Designing a minibinder for ribosomal protein uL22

The target is large ribosomal subunit protein uL22 from Spirochaetota: MEAKKGYKAFAKNLPMSPFKIRPIADNIRRKPYSEAIAILENLPNKGAKFLKKVIQSAAANALNQNNMLDEDSLYIKELMVDGGPIQKRMWPRSRGRADRLLKRSSHISVVVEEIGAGE

The starting binder is: SMRADLLPVFQEVVQLAEQENFDDADQIVEGQLLFPDFREMLEEALEGREGEYDVDEMMESLRKVDEALAQEEPDKAFILSVLNIFVEAFQ

Every structure here is computed, and every verdict on binding is a prediction from a modeled interface, not a measurement.

What happens on changing the binder's leucine 34 to glutamate, where its second helix rests against the target's Phe19? The variant ranks worse than the starting design, which remains the baseline for comparison. Glu34 still touches Phe19 and adds a salt bridge to the target's Arg104, but that probably does not repay placing a charge against an aromatic ring.

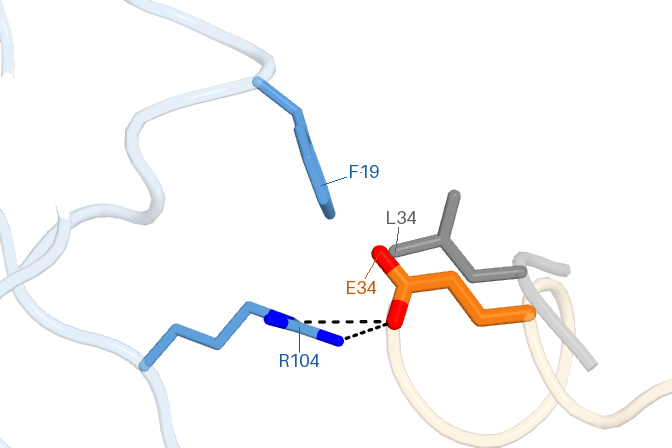
Leucine 34 to glutamate near the target's Phe19 and Arg104, with the old side chain gray, the new one orange and target residues blue. Dashes in these pictures mark polar contacts in a single prediction; the text follows the consensus of the predictions, so the two can differ.

What about glutamine 71 to leucine, in a binder loop that touches the target's Pro44? This variant outperforms the baseline in silico and replaces it. Leu71 lies against both Pro44 and neighboring Asn45, and a nonpolar side chain plausibly suits the proline ring better than an amide does.

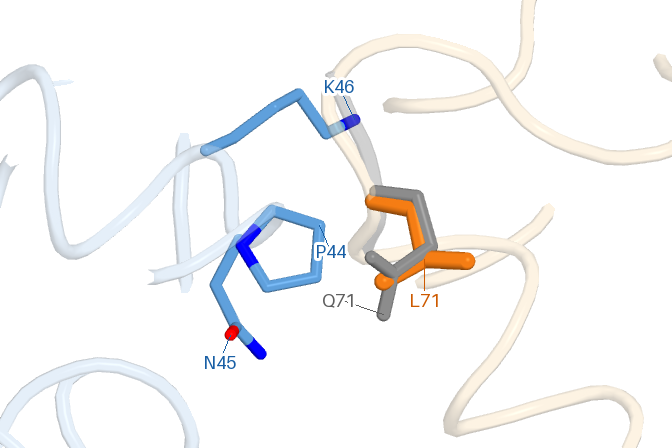
Glutamine 71 to leucine, with the target's Pro44, Asn45 and Lys46.

How does the binder respond to glutamate 12 to aspartate together with glutamine 27 to methionine? Glu12, in the first helix, forms a salt bridge with the target's Arg89, while Gln27, in the second, touches Lys103 and hydrogen-bonds to the Arg104 backbone. The predicted effect is neutral, and neither substitution is kept. The binder shifts: Asp12 meets the target's Trp91 and Arg93, Met27 lies along Arg89 and Leu101 to Lys103, and the binder's Asp24 takes over the Arg89 bridge. Gains and losses seem to cancel.

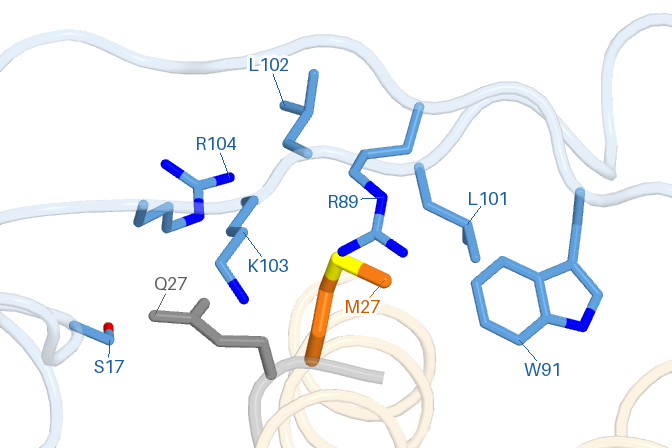
Glutamine 27 to methionine, with target residues including Arg89, Leu101, Leu102 and Lys103.

What follows from glutamine 32 to leucine and aspartate 66 to asparagine? Gln32, in the second helix, hydrogen-bonds to the target's Arg100, and Asp66, in the fourth, forms a salt bridge with its Lys20. The variant is a better predicted binder, so both substitutions enter the baseline. Leu32 settles against the target's Trp91 and Leu101, and Asn66 holds Lys20 through a hydrogen bond. Covering that hydrophobic patch is an appealing explanation, though either substitution could be responsible.

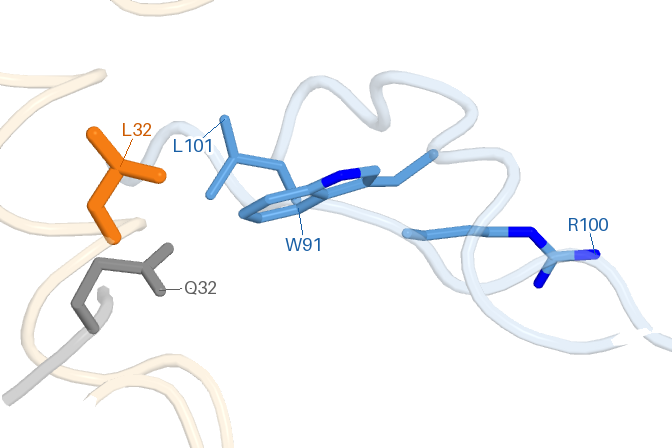
Glutamine 32 to leucine, with the target's Trp91, Arg100 and Leu101.

How does glutamate 12 to valine fare alongside leucine 69 to phenylalanine? Glu12 pairs with the target's Arg89, while Leu69, in the fourth helix, only grazes its Lys46. The variant ranks far worse and is dropped. The binder shifts, with Val12 against the target's Trp91 and the Phe69 backbone bonded to Lys46. Losing the charge pair may hurt, as may fitting a bulky ring into the helix.

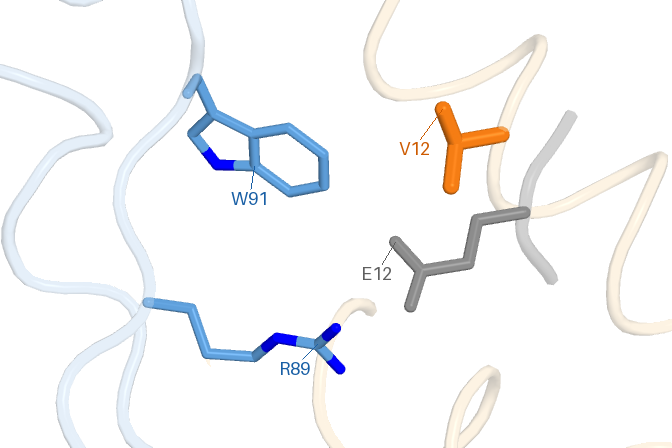
Glutamate 12 to valine, with the target's Arg89 and Trp91.

What comes of aspartate 37 to alanine with leucine 69 to proline? The binder's loop residue Asp37 has no stable partner in this baseline, and Leu69 is only just in reach of the target's Lys46. The variant is much less likely to bind, by the model, which finds no reliable placement for it. Proline lacks the backbone hydrogen a helix needs, making it the likelier culprit, although the two substitutions are not separated.

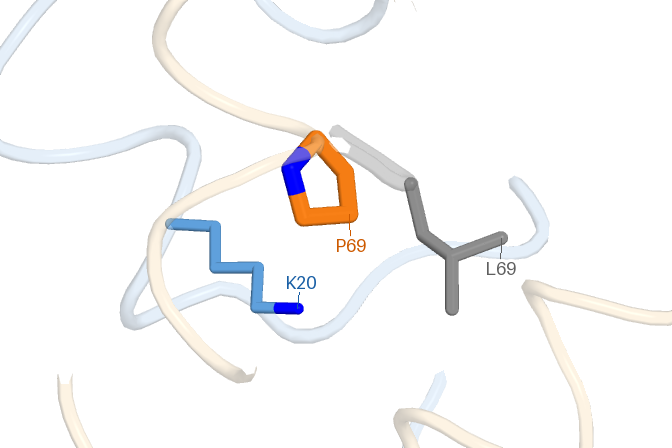
Leucine 69 to proline, with the target's Lys20.

What if the substitutions are aspartate 23 to phenylalanine and glutamate 72 to glutamine? Asp23, in the second helix, touches the target's Pro15 and pairs with Lys46. The loop residue Glu72 pairs with the target's Lys49 and makes a backbone hydrogen bond with Pro44. The variant underperforms in silico, leaving the baseline in place. Phe23 lies against Pro15 and Lys46, and Gln72 adds hydrogen bonds to the target's backbone at Leu43 and Asn45. Both salt bridges are gone, however, and the new contacts apparently fail to compensate.

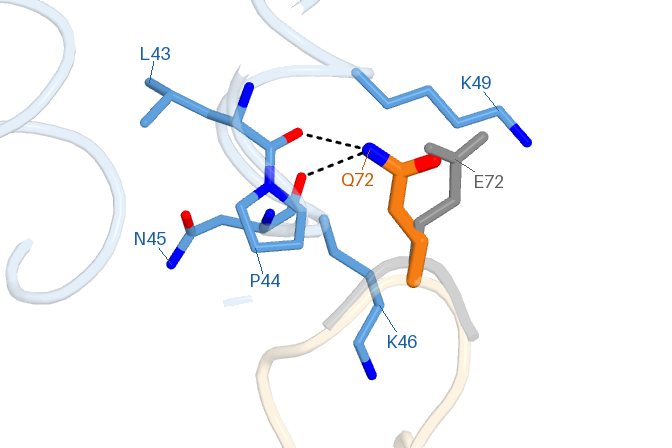
Glutamate 72 to glutamine, with the target's Leu43, Pro44, Asn45, Lys46 and Lys49.

What does glutamate 30 to glutamine do on its own? This second-helix residue hydrogen-bonds to the target's Ser17 and rests against Lys20. The predicted effect is strongly negative, and the substitution is rejected. Gln30 keeps both contacts, and although the binder's Ile28 loses touch with the target's Lys103, the contacts hardly explain so large a fall. The negative charge itself may matter, with the target's Lys20 and Arg104 nearby.

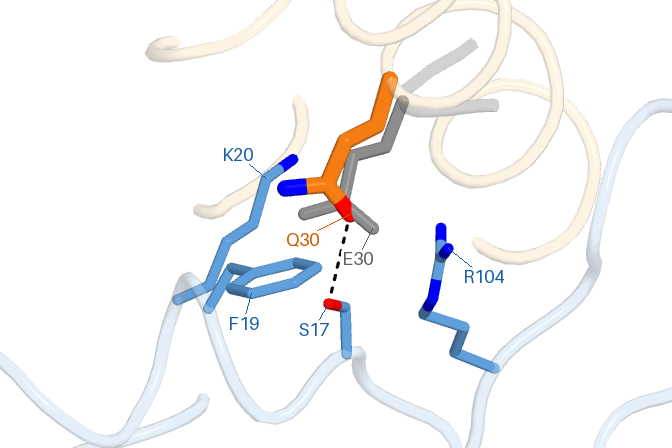
Glutamate 30 to glutamine, with the target's Ser17, Phe19, Lys20 and Arg104.

Where do aspartate 5 to tryptophan and glutamine 27 to glutamate lead? Asp5, in the first helix, brushes the target's Trp91 to Arg93, while Gln27 touches Pro15 and Lys103 and bonds to the Arg104 backbone. The result is a far poorer predicted binder, and the baseline stands. Trp5 reaches the target's Ser94 and Arg97, and Glu27 pairs with Arg89 but gives up Pro15 and Arg104. The binder's Leu6 also leaves the target's Trp91. The new contacts may come at the expense of a better existing fit.

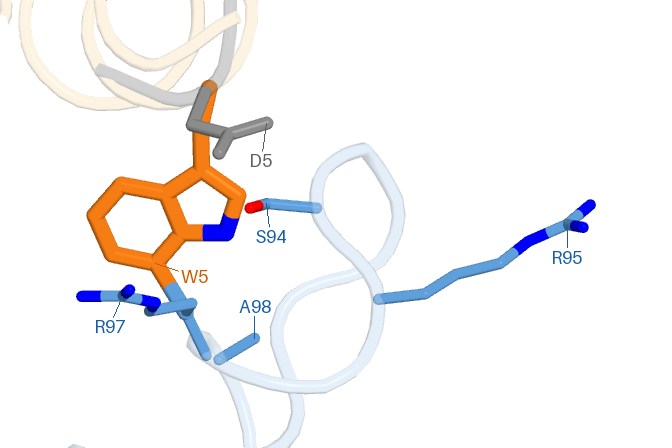
Aspartate 5 to tryptophan, with the old binder laid onto the new pose and the target's Ser94, Arg95, Arg97 and Ala98 drawn.

What is the effect of glutamate 12 to asparagine combined with aspartate 24 to glutamine? Glu12 bridges to the target's Arg89, and Asp24, in the second helix, sits at the fringe of its Lys103. The variant ranks far worse, has no dependable modeled position and is set aside. Removing both acids probably weakens attraction to this basic surface. The earlier variant with Asp12, which held its rank, retained both charges.

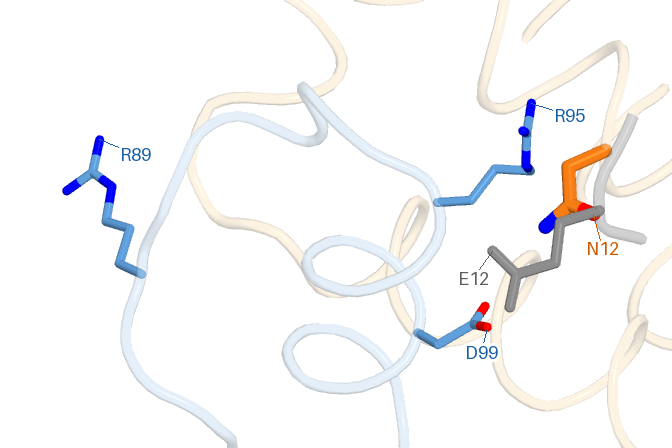
Glutamate 12 to asparagine, with the target's Arg89, Arg95 and Asp99.

How does the interface take alanine 70 to asparagine? Ala70, in the fourth helix, sits against the target's Lys20 and makes a backbone hydrogen bond with Lys46. This variant underperforms by a wide margin in silico and is not kept. Asn70 preserves both contacts, so they offer little explanation. With the two backbones this close, a larger polar side chain may be hard to accommodate.

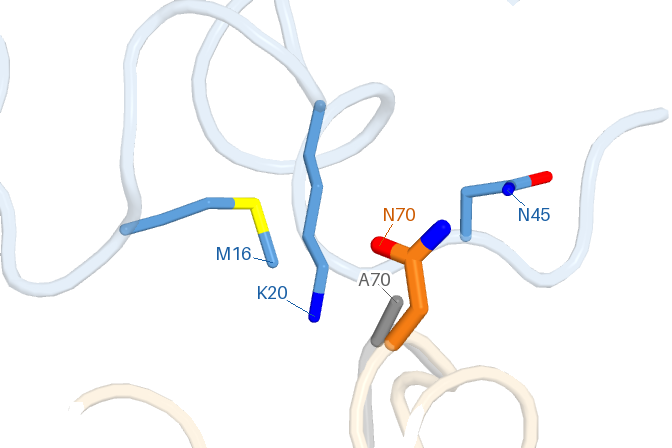
Alanine 70 to asparagine, with the target's Met16, Lys20 and Asn45.

What about phenylalanine 35 to valine, at a binder loop position that touches the target's Trp91 and Asp99? The variant ranks about the same, so the baseline keeps Phe35. Val35 loses those contacts and merely skims the target's Arg100. The ring therefore seems to contribute less than its contacts suggest, perhaps because other binder residues also cover Trp91.

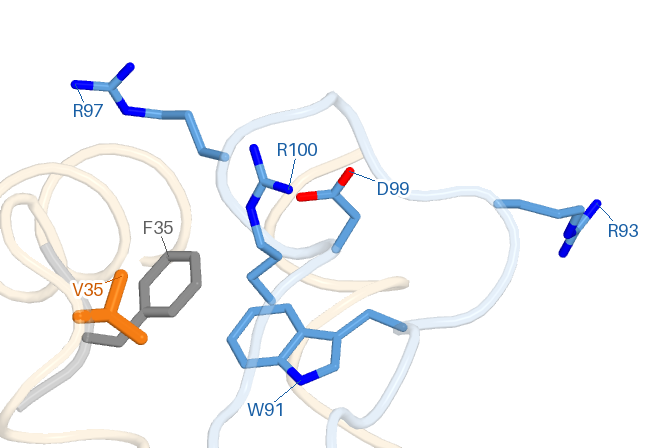
Phenylalanine 35 to valine, with target residues including Trp91, Asp99 and Arg100.

What happens with leucine 71 to asparagine and glutamate 72 to phenylalanine? Both loop residues contact the target's Pro44, and Glu72 also pairs with Lys49. The predicted effect is negative, and both substitutions are discarded. Asn71 still meets Pro44, while Phe72 keeps the backbone bond and lies against Pro44 and Lys49 without a salt bridge. A cost from putting an amide back at 71 would fit the earlier gain from leucine, but the ring at 72 may contribute too.

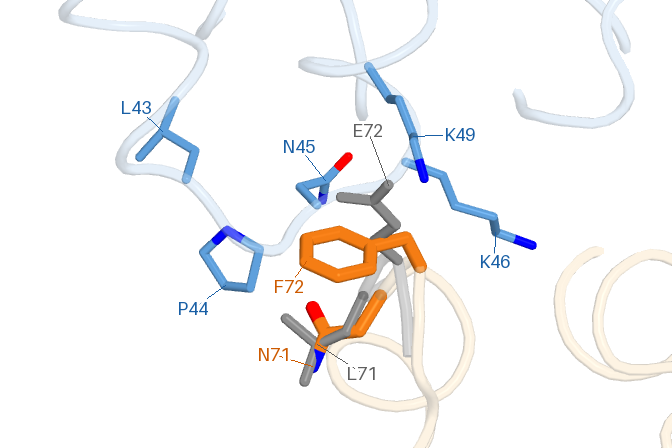
Leucine 71 to asparagine and glutamate 72 to phenylalanine, with the target's Leu43 to Lys46 and Lys49.

How does leucine 69 to lysine fare, at a position that scarcely reaches the target's Lys46? The variant is far less likely to bind, by the model, and cannot be placed with confidence, so Leu69 stays. All the variants replacing this leucine have fallen steeply, which suggests that it supports the binder's own fold. A positive charge may also be unwelcome near the target's lysines.

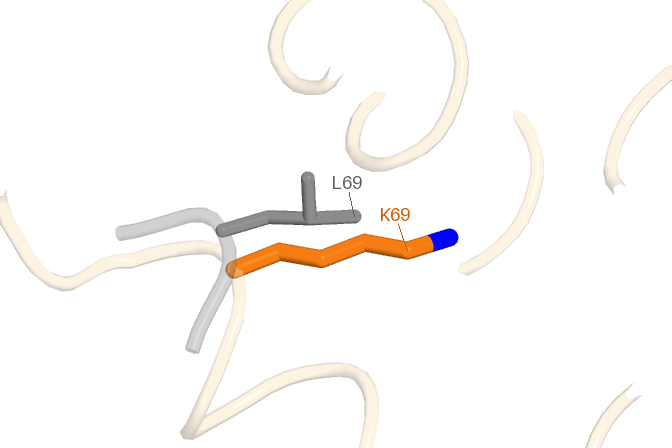
Leucine 69 to lysine, with no target residue close enough to be drawn.

What results from pairing glutamate 30 to glutamine with asparagine 66 to aspartate? The binder's Glu30 and Asn66 both contact the target's Lys20, and Glu30 also bonds to Ser17. The variant ranks far worse, and the baseline holds. Gln30 retains its contacts and Asp66 restores a salt bridge to Lys20. Since Gln30 alone also does badly, an acid at 66 seems unable to stand in for the one at 30.

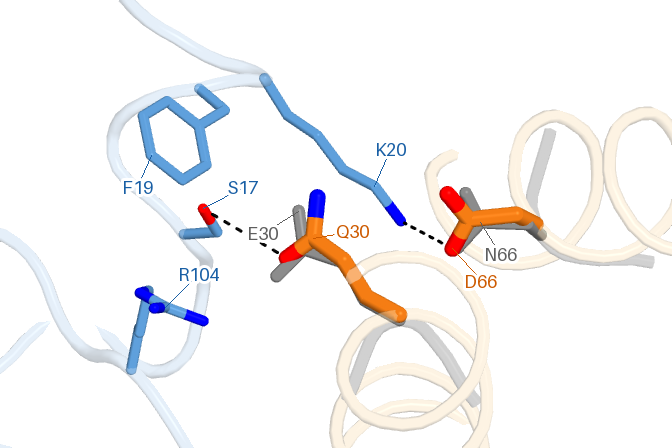
Glutamate 30 to glutamine and asparagine 66 to aspartate, with the target's Ser17, Phe19, Lys20 and Arg104.

What do leucine 34 to aspartate and alanine 70 to aspartate do together? Leu34 covers the target's Phe19, and Ala70 lies against its Lys20 and the Lys46 backbone. This is a much poorer predicted binder, and it goes no further. Asp34 trades Phe19 for a salt bridge with the target's Arg104, while Asp70 adds a hydrogen bond to Asn45. Both positions have already suffered from polar replacements, so even this basic target appears to accept acids only in certain places.

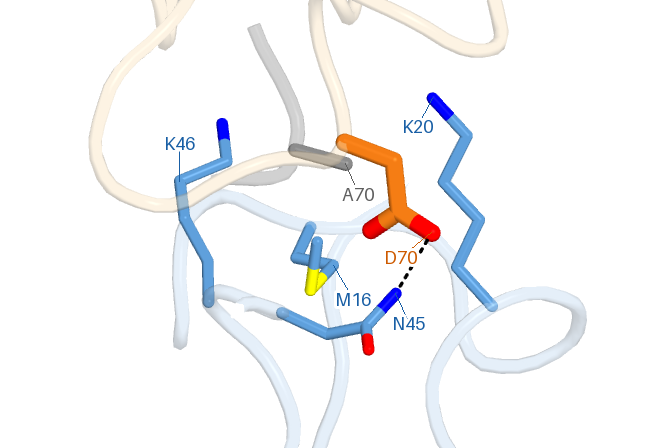
Alanine 70 to aspartate, with the target's Met16, Lys20, Asn45 and Lys46.

What about glutamate 30 to leucine with asparagine 66 to leucine, where the binder hydrogen-bonds to the target's Ser17 and Lys20, respectively? The predicted effect is sharply negative, with no trustworthy arrangement of the complex, and neither substitution is retained. Leucine side chains cannot form those bonds, so they would probably leave the target's polar groups covered but unpartnered.

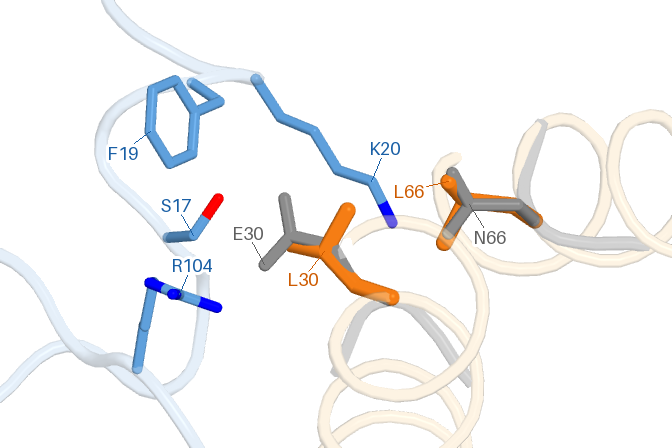
Glutamate 30 to leucine and asparagine 66 to leucine, laid onto the earlier design's pose beside the target's Ser17, Phe19, Lys20 and Arg104.

How does leucine 32 to phenylalanine play out against the target's Trp91 and Leu101, which the leucine already touches? The variant underperforms in silico, and Leu32 remains. Phe32 meets the same partners, so the contacts do not account for the decline. Its larger, flatter side chain may simply fit less comfortably.

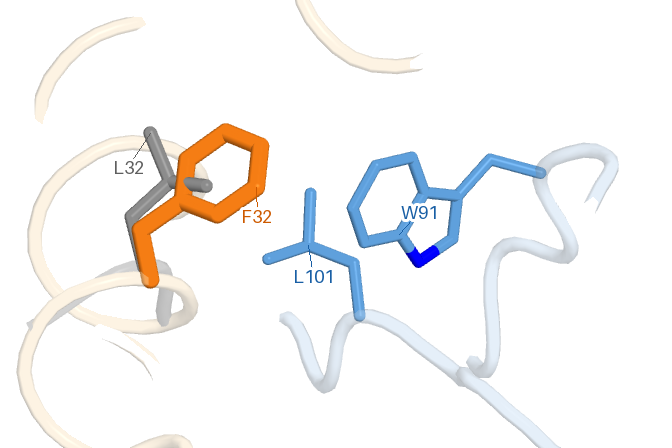
Leucine 32 to phenylalanine, with the target's Trp91 and Leu101.

What follows from leucine 6 to methionine and glutamate 72 to valine? Leu6, in the first helix, touches the target's Trp91, while Glu72 pairs with Lys49 and bonds to Pro44 through the backbone. The variant is more likely to bind, by the model, and becomes the baseline. Met6 stays on Trp91. Val72 keeps the backbone bond and lies against Lys46 and Lys49, and the binder's Asp26 gains a salt bridge with Lys46. Flexible methionine may fit the tryptophan better, or compact valine may suit the lysines' carbon chains. Either way, the Lys49 salt bridge proves dispensable in this variant.

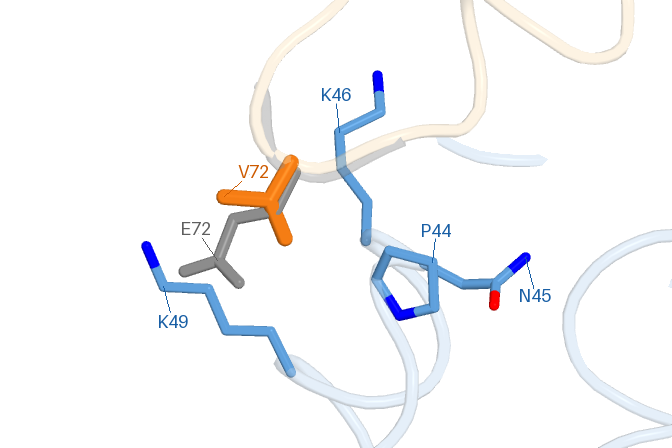
Glutamate 72 to valine, with the target's Pro44, Asn45, Lys46 and Lys49.

That variant is the best overall and ranks far better than the start, with a confidently predicted interface. It carries Met6, Leu32, Asn66, Leu71 and Val72: SMRADMLPVFQEVVQLAEQENFDDADQIVEGLLLFPDFREMLEEALEGREGEYDVDEMMESLRKVNEALALVEPDKAFILSVLNIFVEAFQ

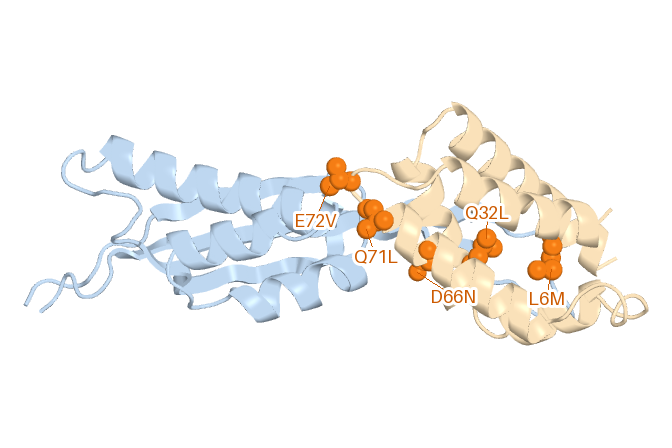
The final complex, with the target pale blue, the binder pale orange and the side chains that differ from the start as orange spheres.

For this target, the predictions favor nonpolar contacts set among well-placed acids. On the binder, they favor leucine at 34 against the target's Phe19, leucine at 71 against Pro44, and leucine over phenylalanine at 32 against Trp91 and Leu101. Met6 and Val72 are favored as a pair, while position 35 tolerates a smaller side chain.

Among the binder's polar residues, Glu30 beside the target's Ser17 and Lys20 has the clearest support, with Asn66 also bonding to Lys20. The best model keeps acids at binder positions 12, 23, 24 and 26, facing the target's Arg89, Lys46, Lys103 and Lys20, and glutamine at 27 for the Arg104 backbone, though none of these is tested alone.

The predictions argue against neutralizing Glu30, putting acids at 34, replacing the small Ala70 with a larger polar residue, or disturbing Leu69 despite its slight contact with the target. They also discourage trading a good nonpolar fit for an extra salt bridge.